Biochemist: The target is an acyl carrier protein from an unclassified Streptomyces, or possibly one domain of it: MVEAADTSSEAVFNQVVDVLVDELGVPRSKITPESHVFRDLGLDSLDLMTAVTLFEGRFGVTILDEDIGHMVVVQDAADVVLSKVRS

The starting binder is a nanobody, numbered sequentially along its chain: QVQLVESGGGLVQAGGTLKLSCAASGSIVSNLLMAWYRQAPGKQRELVASIDRRGSAHYADSVKGRFTISKDNAENTLYLRMNSLKPEDTAVYYCKAYELRDGIAVGYWGQGTQVTVSS

Here is the predicted structure of the unmutated complex.
Amino acid sequence: MVEAADTSSEAVFNQVVDVLVDELGVPRSKITPESHVFRDLGLDSLDLMTAVTLFEGRFGVTILDEDIGHMVVVQDAADVVLSKVRS
Amino acid sequence: QVQLVESGGGLVQAGGTLKLSCAASGSIVSNLLMAWYRQAPGKQRELVASIDRRGSAHYADSVKGRFTISKDNAENTLYLRMNSLKPEDTAVYYCKAYELRDGIAVGYWGQGTQVTVSS
Repeated sequence: MVEAADTSSEAVFNQVVDVLVDELGVPRSKITPESHVFRDLGLDSLDLMTAVTLFEGRFGVTILDEDIGHMVVVQDAADVVLSKVRS
Repeated sequence: QVQLVESGGGLVQAGGTLKLSCAASGSIVSNLLMAWYRQAPGKQRELVASIDRRGSAHYADSVKGRFTISKDNAENTLYLRMNSLKPEDTAVYYCKAYELRDGIAVGYWGQGTQVTVSS
């Protein structure tokens, strides 16, 4: 069970992975911090925006277009979320 | 290009119900990722609810159990039914859609509709 308000980088990364697996159907075995969101995970641009809206809802944050441009690999998505939670 | 027009906002007492509509043109709602955002004065715009191309809906914790997002393909319209409204739900509500065009998600905003919840 993930603790409420757990904002460690590992906890945020795991929650980002959970969204990809549970909501977008990405096989967990394909996901590493270095996995490319489009090339390696087979997501299209609209899938990425779906994930972003899910992150906003789950973490209670606002993710801007300029933040999304930094989301190339899975670790980038986790880093963006982490920065918004801690800001 | 997609155009979005919100309606259904207004003044309502706490505990009341409103149904917001977002009429879409330029694309069919079943092809769109759609969402409702809201912005209260002095605050950042925040996600309220989203619904994807498959009809899977998700909600912010603050509205879960009280609000329902849905699409009507026949009317080409996105809805937000808001029950048990609270003063903290007071905001301008915006419809947002994303369309996939040539492999790239393109976003469109409506102009917004005011919801005011009095105590």

Where does it sit?

Structural biologist: On a mostly helical patch where the target's L46, M49, T50, T53 and L54 lie among acidic D22, E23, D44, D47 and E56. The binder's L33, Y98 and L100 gather around target L46, while its R53 forms salt bridges with D44 and D47. Every structure and outcome here is a computer prediction, not a measurement.

Biochemist: What does Y98L do, in CDR3?

Structural biologist: Predicted affinity decreases sharply. The tyrosine rests against the target's L46 and M49, and with leucine the model finds no reliable binding position. The smaller side chain may leave a gap here.

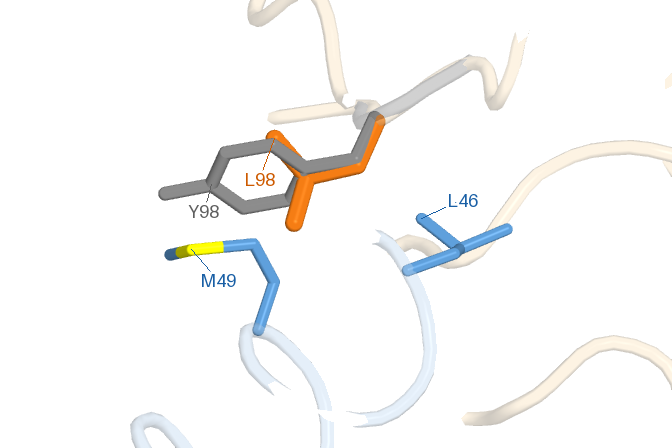
Y98L overlaid on the earlier pose beside target L46 and M49, with the old side chain gray, the new one orange and target residues blue. Dashes in these pictures mark polar contacts in a single prediction; a bond that most other predictions lack is treated as absent in the text.

Biochemist: And Y98G+A105M, both in CDR3?

Structural biologist: The modelled interaction gets much weaker, with no dependable pose. Glycine removes the ring, while methionine may crowd the spot where the binder's A105 hydrogen-bonds through its backbone to target S45. Either could be responsible.

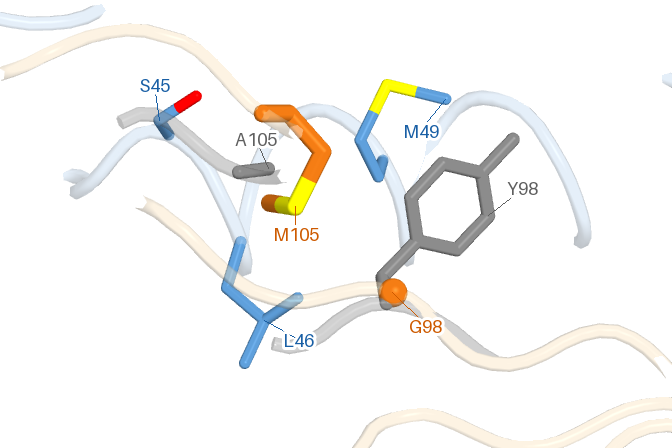
Y98G+A105M overlaid on the earlier pose, with target S45, L46 and M49.

Biochemist: What about D52N+A57T+D102Y, across CDR2 and CDR3?

Structural biologist: It is computed to be strongly unfavorable. None of these positions touches the target consistently, before or after. The binder's R53 loses its salt bridge to target D47, so the effect may be indirect.

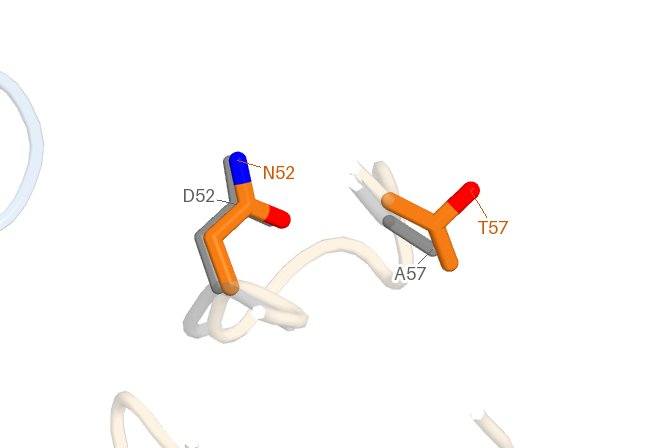
D52N and A57T, with no target residue near enough to draw.

Biochemist: How does L33I fare, in CDR1?

Structural biologist: It is predicted to destabilize the complex greatly. Leucine touches the target's L46, M49 and T50; isoleucine misses M49, and the binder's Y98 loses L46. Branching nearer the backbone seems to disturb this cluster.

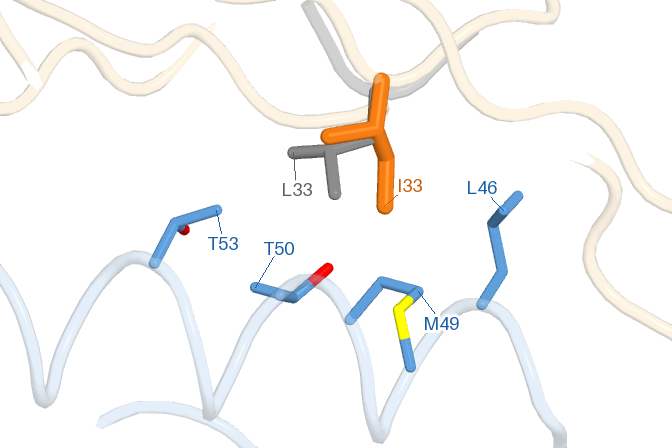
L33I with target L46, M49, T50 and T53.

Biochemist: And L33V+L100Y?

Structural biologist: Predicted affinity decreases steeply, and the binder finds no settled position. Both original leucines touch target L46, so shortening one and enlarging the other may spoil the fit around it.

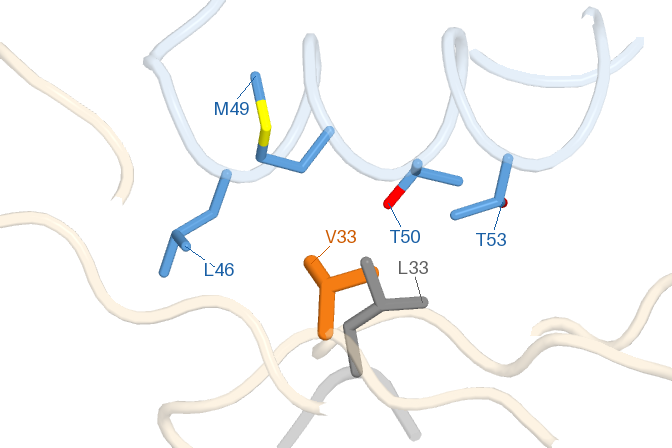
L33V with target L46, M49, T50 and T53.

Biochemist: What happens with D52V, in CDR2?

Structural biologist: The modelled interaction gets stronger, and this candidate becomes the baseline. Aspartate has no lasting contact, whereas valine lies against target T50. Trading a negative charge for a nonpolar group plausibly suits this acid-rimmed patch, even though the binder's R53 loses its salt bridge to target D44.

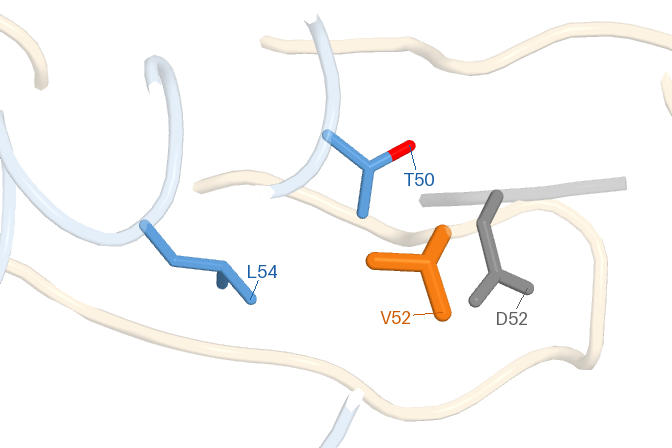
D52V with target T50 and L54.

Biochemist: How about I104Q, in CDR3?

Structural biologist: Predicted affinity is essentially unchanged, so the baseline stays. Both side chains only graze target S45, which probably leaves their polarity with little influence.

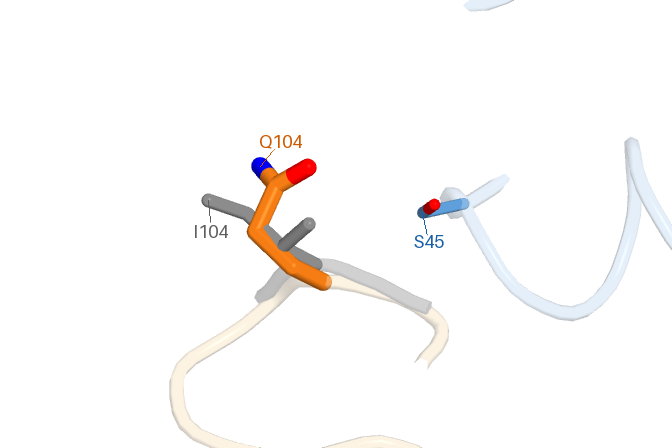
I104Q beside target S45.

Biochemist: And G55D+I104Q, adding a CDR2 mutation?

Structural biologist: The pair is predicted to stabilize the complex, and both are carried forward. Since I104Q alone is neutral, G55D appears to matter, by itself or in combination. The contacts don't say why: binder position 55 has no consistent partner either way, and Q104 still just brushes target S45.

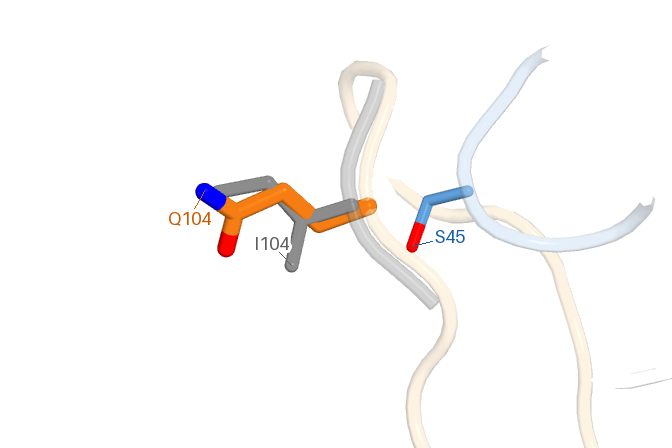
I104Q in this candidate, beside target S45.

Biochemist: What does Y98L do on this baseline?

Structural biologist: It is computed to be highly unfavorable. Tyrosine here touches target M49, but leucine meets L46 and T50 instead, and the binder's Y37 stops leaning on target E56. Giving up M49 may be part of the cost.

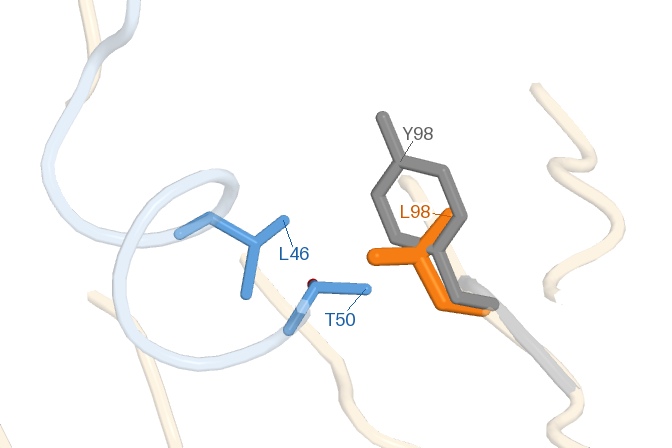
Y98L with target L46 and T50, the old binder overlaid on the new pose.

Biochemist: What about L33I+Y98E+L100F?

Structural biologist: The modelled interaction gets far weaker, and no convincing pose emerges. Three residues covering the target's L46 and M49 change at once. Burying glutamate there would probably be costly, but its share can't be separated.

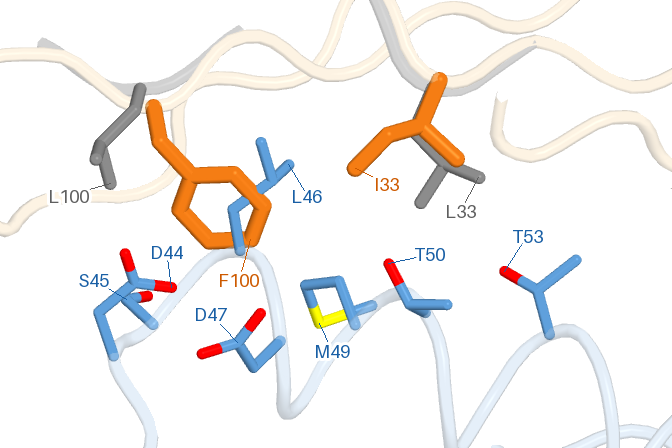
L33I and L100F overlaid on the earlier pose, with target residues including L46, M49 and T50.

Biochemist: And L33K+S50K+Y98D, one in each CDR?

Structural biologist: Predicted affinity decreases drastically, and the binder's placement becomes uncertain. Charges replace two residues on the target's nonpolar center, plus a serine that skims its T53 and L54. Shedding water from those charges is likely expensive.

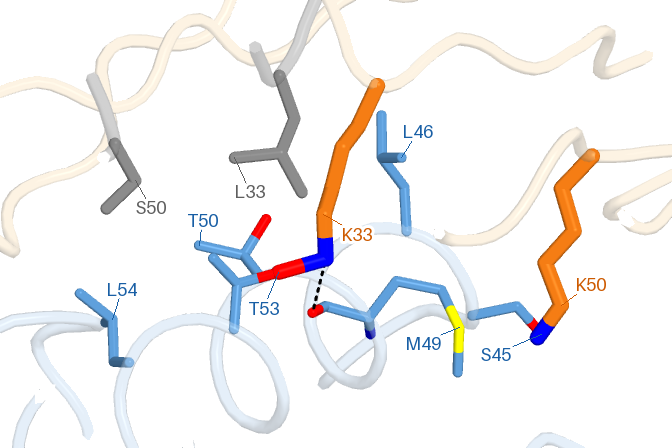
L33K and S50K with target residues including L46, M49, T53 and L54.

Biochemist: How does L33F+S50I do?

Structural biologist: It is predicted to destabilize the complex severely. Phenylalanine keeps the target's L46, M49 and T50, and isoleucine meets its T50 and T53, but the binder shifts. Its framework loses the hydrogen bond from R45 to target T62, and its Y37 and L47 no longer press against target E56. The added bulk may lever the framework away.

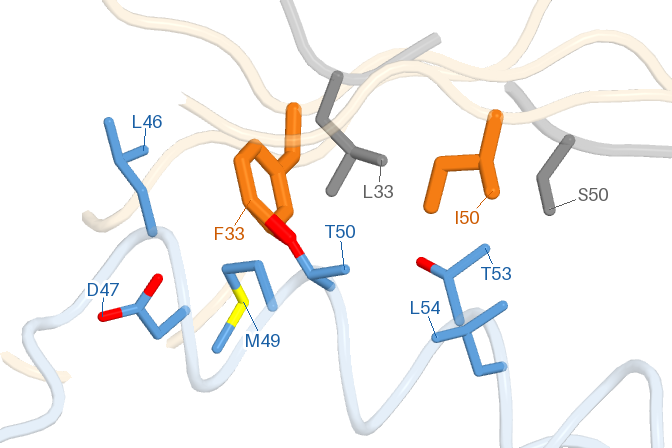
L33F+S50I with target residues including L46, M49, T50 and T53.

Biochemist: What about R53E, in CDR2?

Structural biologist: The modelled interaction gets much weaker. In the baseline, arginine lies against target L24 and hydrogen-bonds to its backbone. Glutamate loses both contacts and sits close to target D47, where the like charges presumably repel.

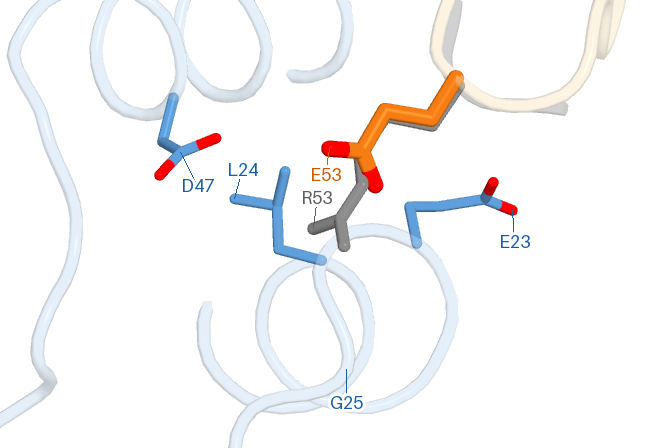
R53E with target E23, L24, G25 and D47.

Biochemist: And L33I+Y98L+G107A?

Structural biologist: Predicted affinity increases, making this the baseline. The binder's I33 keeps only target L46, its L98 holds M49, and its S56 gains a hydrogen bond to target E23. Binder position 107 has no regular contact, before or after. L33I and Y98L are each strongly unfavorable alone in the earlier predictions, so the three may repack together, perhaps with alanine steadying CDR3. No single mutation can take the credit.

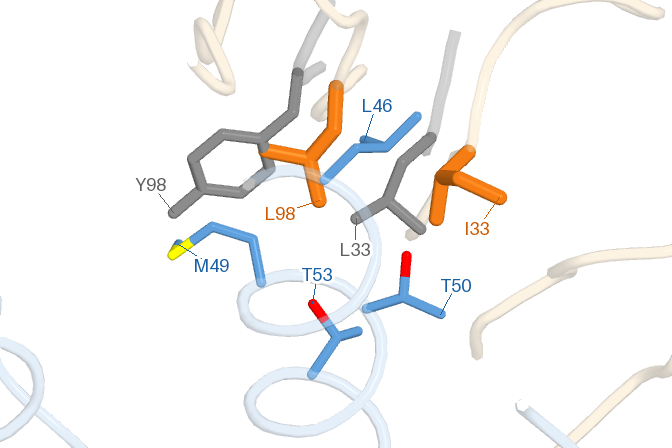
L33I and Y98L with target L46, M49, T50 and T53.

Biochemist: What happens with S50Y+R53L+G103S?

Structural biologist: It is computed to be very unfavorable, leaving no trustworthy pose. Leucine cannot supply arginine's salt bridge to target D47 or its hydrogen bond to L24, and tyrosine may crowd the target's T53 and L54. The binder's G103 scarcely reaches target S45, so serine's role is unclear.

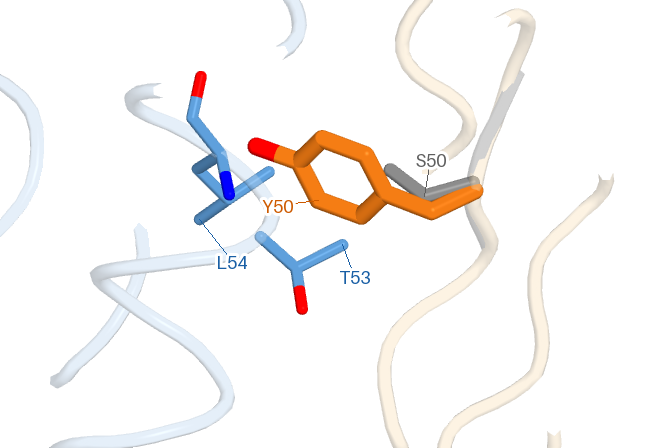
S50Y overlaid on the earlier pose, with target T53 and L54.

Biochemist: And R54Y+L100W+A105L?

Structural biologist: Predicted affinity decreases greatly, with no well-defined placement. The binder's R54 only brushes target D22, but its L100 fits against the target's D44 and L46, and its A105 against S45 and M49. Enlarging those two may overfill the space.

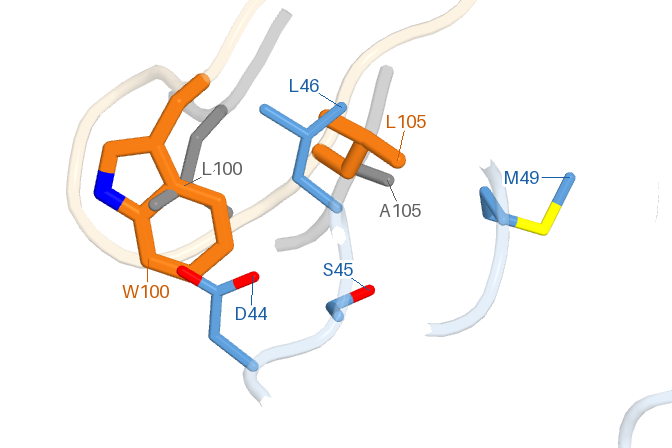
L100W and A105L overlaid on the earlier pose, with target D44, S45, L46 and M49.

Biochemist: Which design comes out best?

Structural biologist: The one carrying L33I+D52V+G55D+Y98L+I104Q+G107A, with a confidently modelled interface and far higher predicted affinity than the start: QVQLVESGGGLVQAGGTLKLSCAASGSIVSNLIMAWYRQAPGKQRELVASIVRRDSAHYADSVKGRFTISKDNAENTLYLRMNSLKPEDTAVYYCKALELRDGQAVAYWGQGTQVTVSS

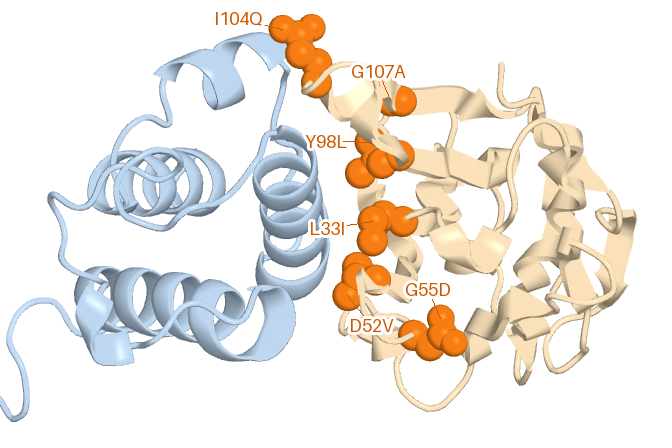
The final complex, with the target pale blue, the binder pale orange and the mutated side chains as orange spheres.

Biochemist: So what does this target want from a binder?

Structural biologist: The predictions favor a fitted nonpolar center. The binder's I33, L98 and L100 cover the target's L46 and M49, and its V52 meets T50 and L54. Positions 33 and 98 are best treated as a set: leucine with tyrosine, or isoleucine with leucine alongside A107.

At the rim, they favor a positive charge and hydrogen-bond donors: binder R53 for the target's D47 and L24 backbone, and binder S56 and H58 for target E23. The binder's A105 bonds through its backbone to target S45, while framework Y37 and L47 hold target E56 and framework R45 holds target T62.

They disfavor an acid at binder position 53, although the design with one at 55 does well. Candidates with charges in the center, or extra bulk at 33, 50, 100 or 105, also fare poorly, though those mutations only appear in combinations.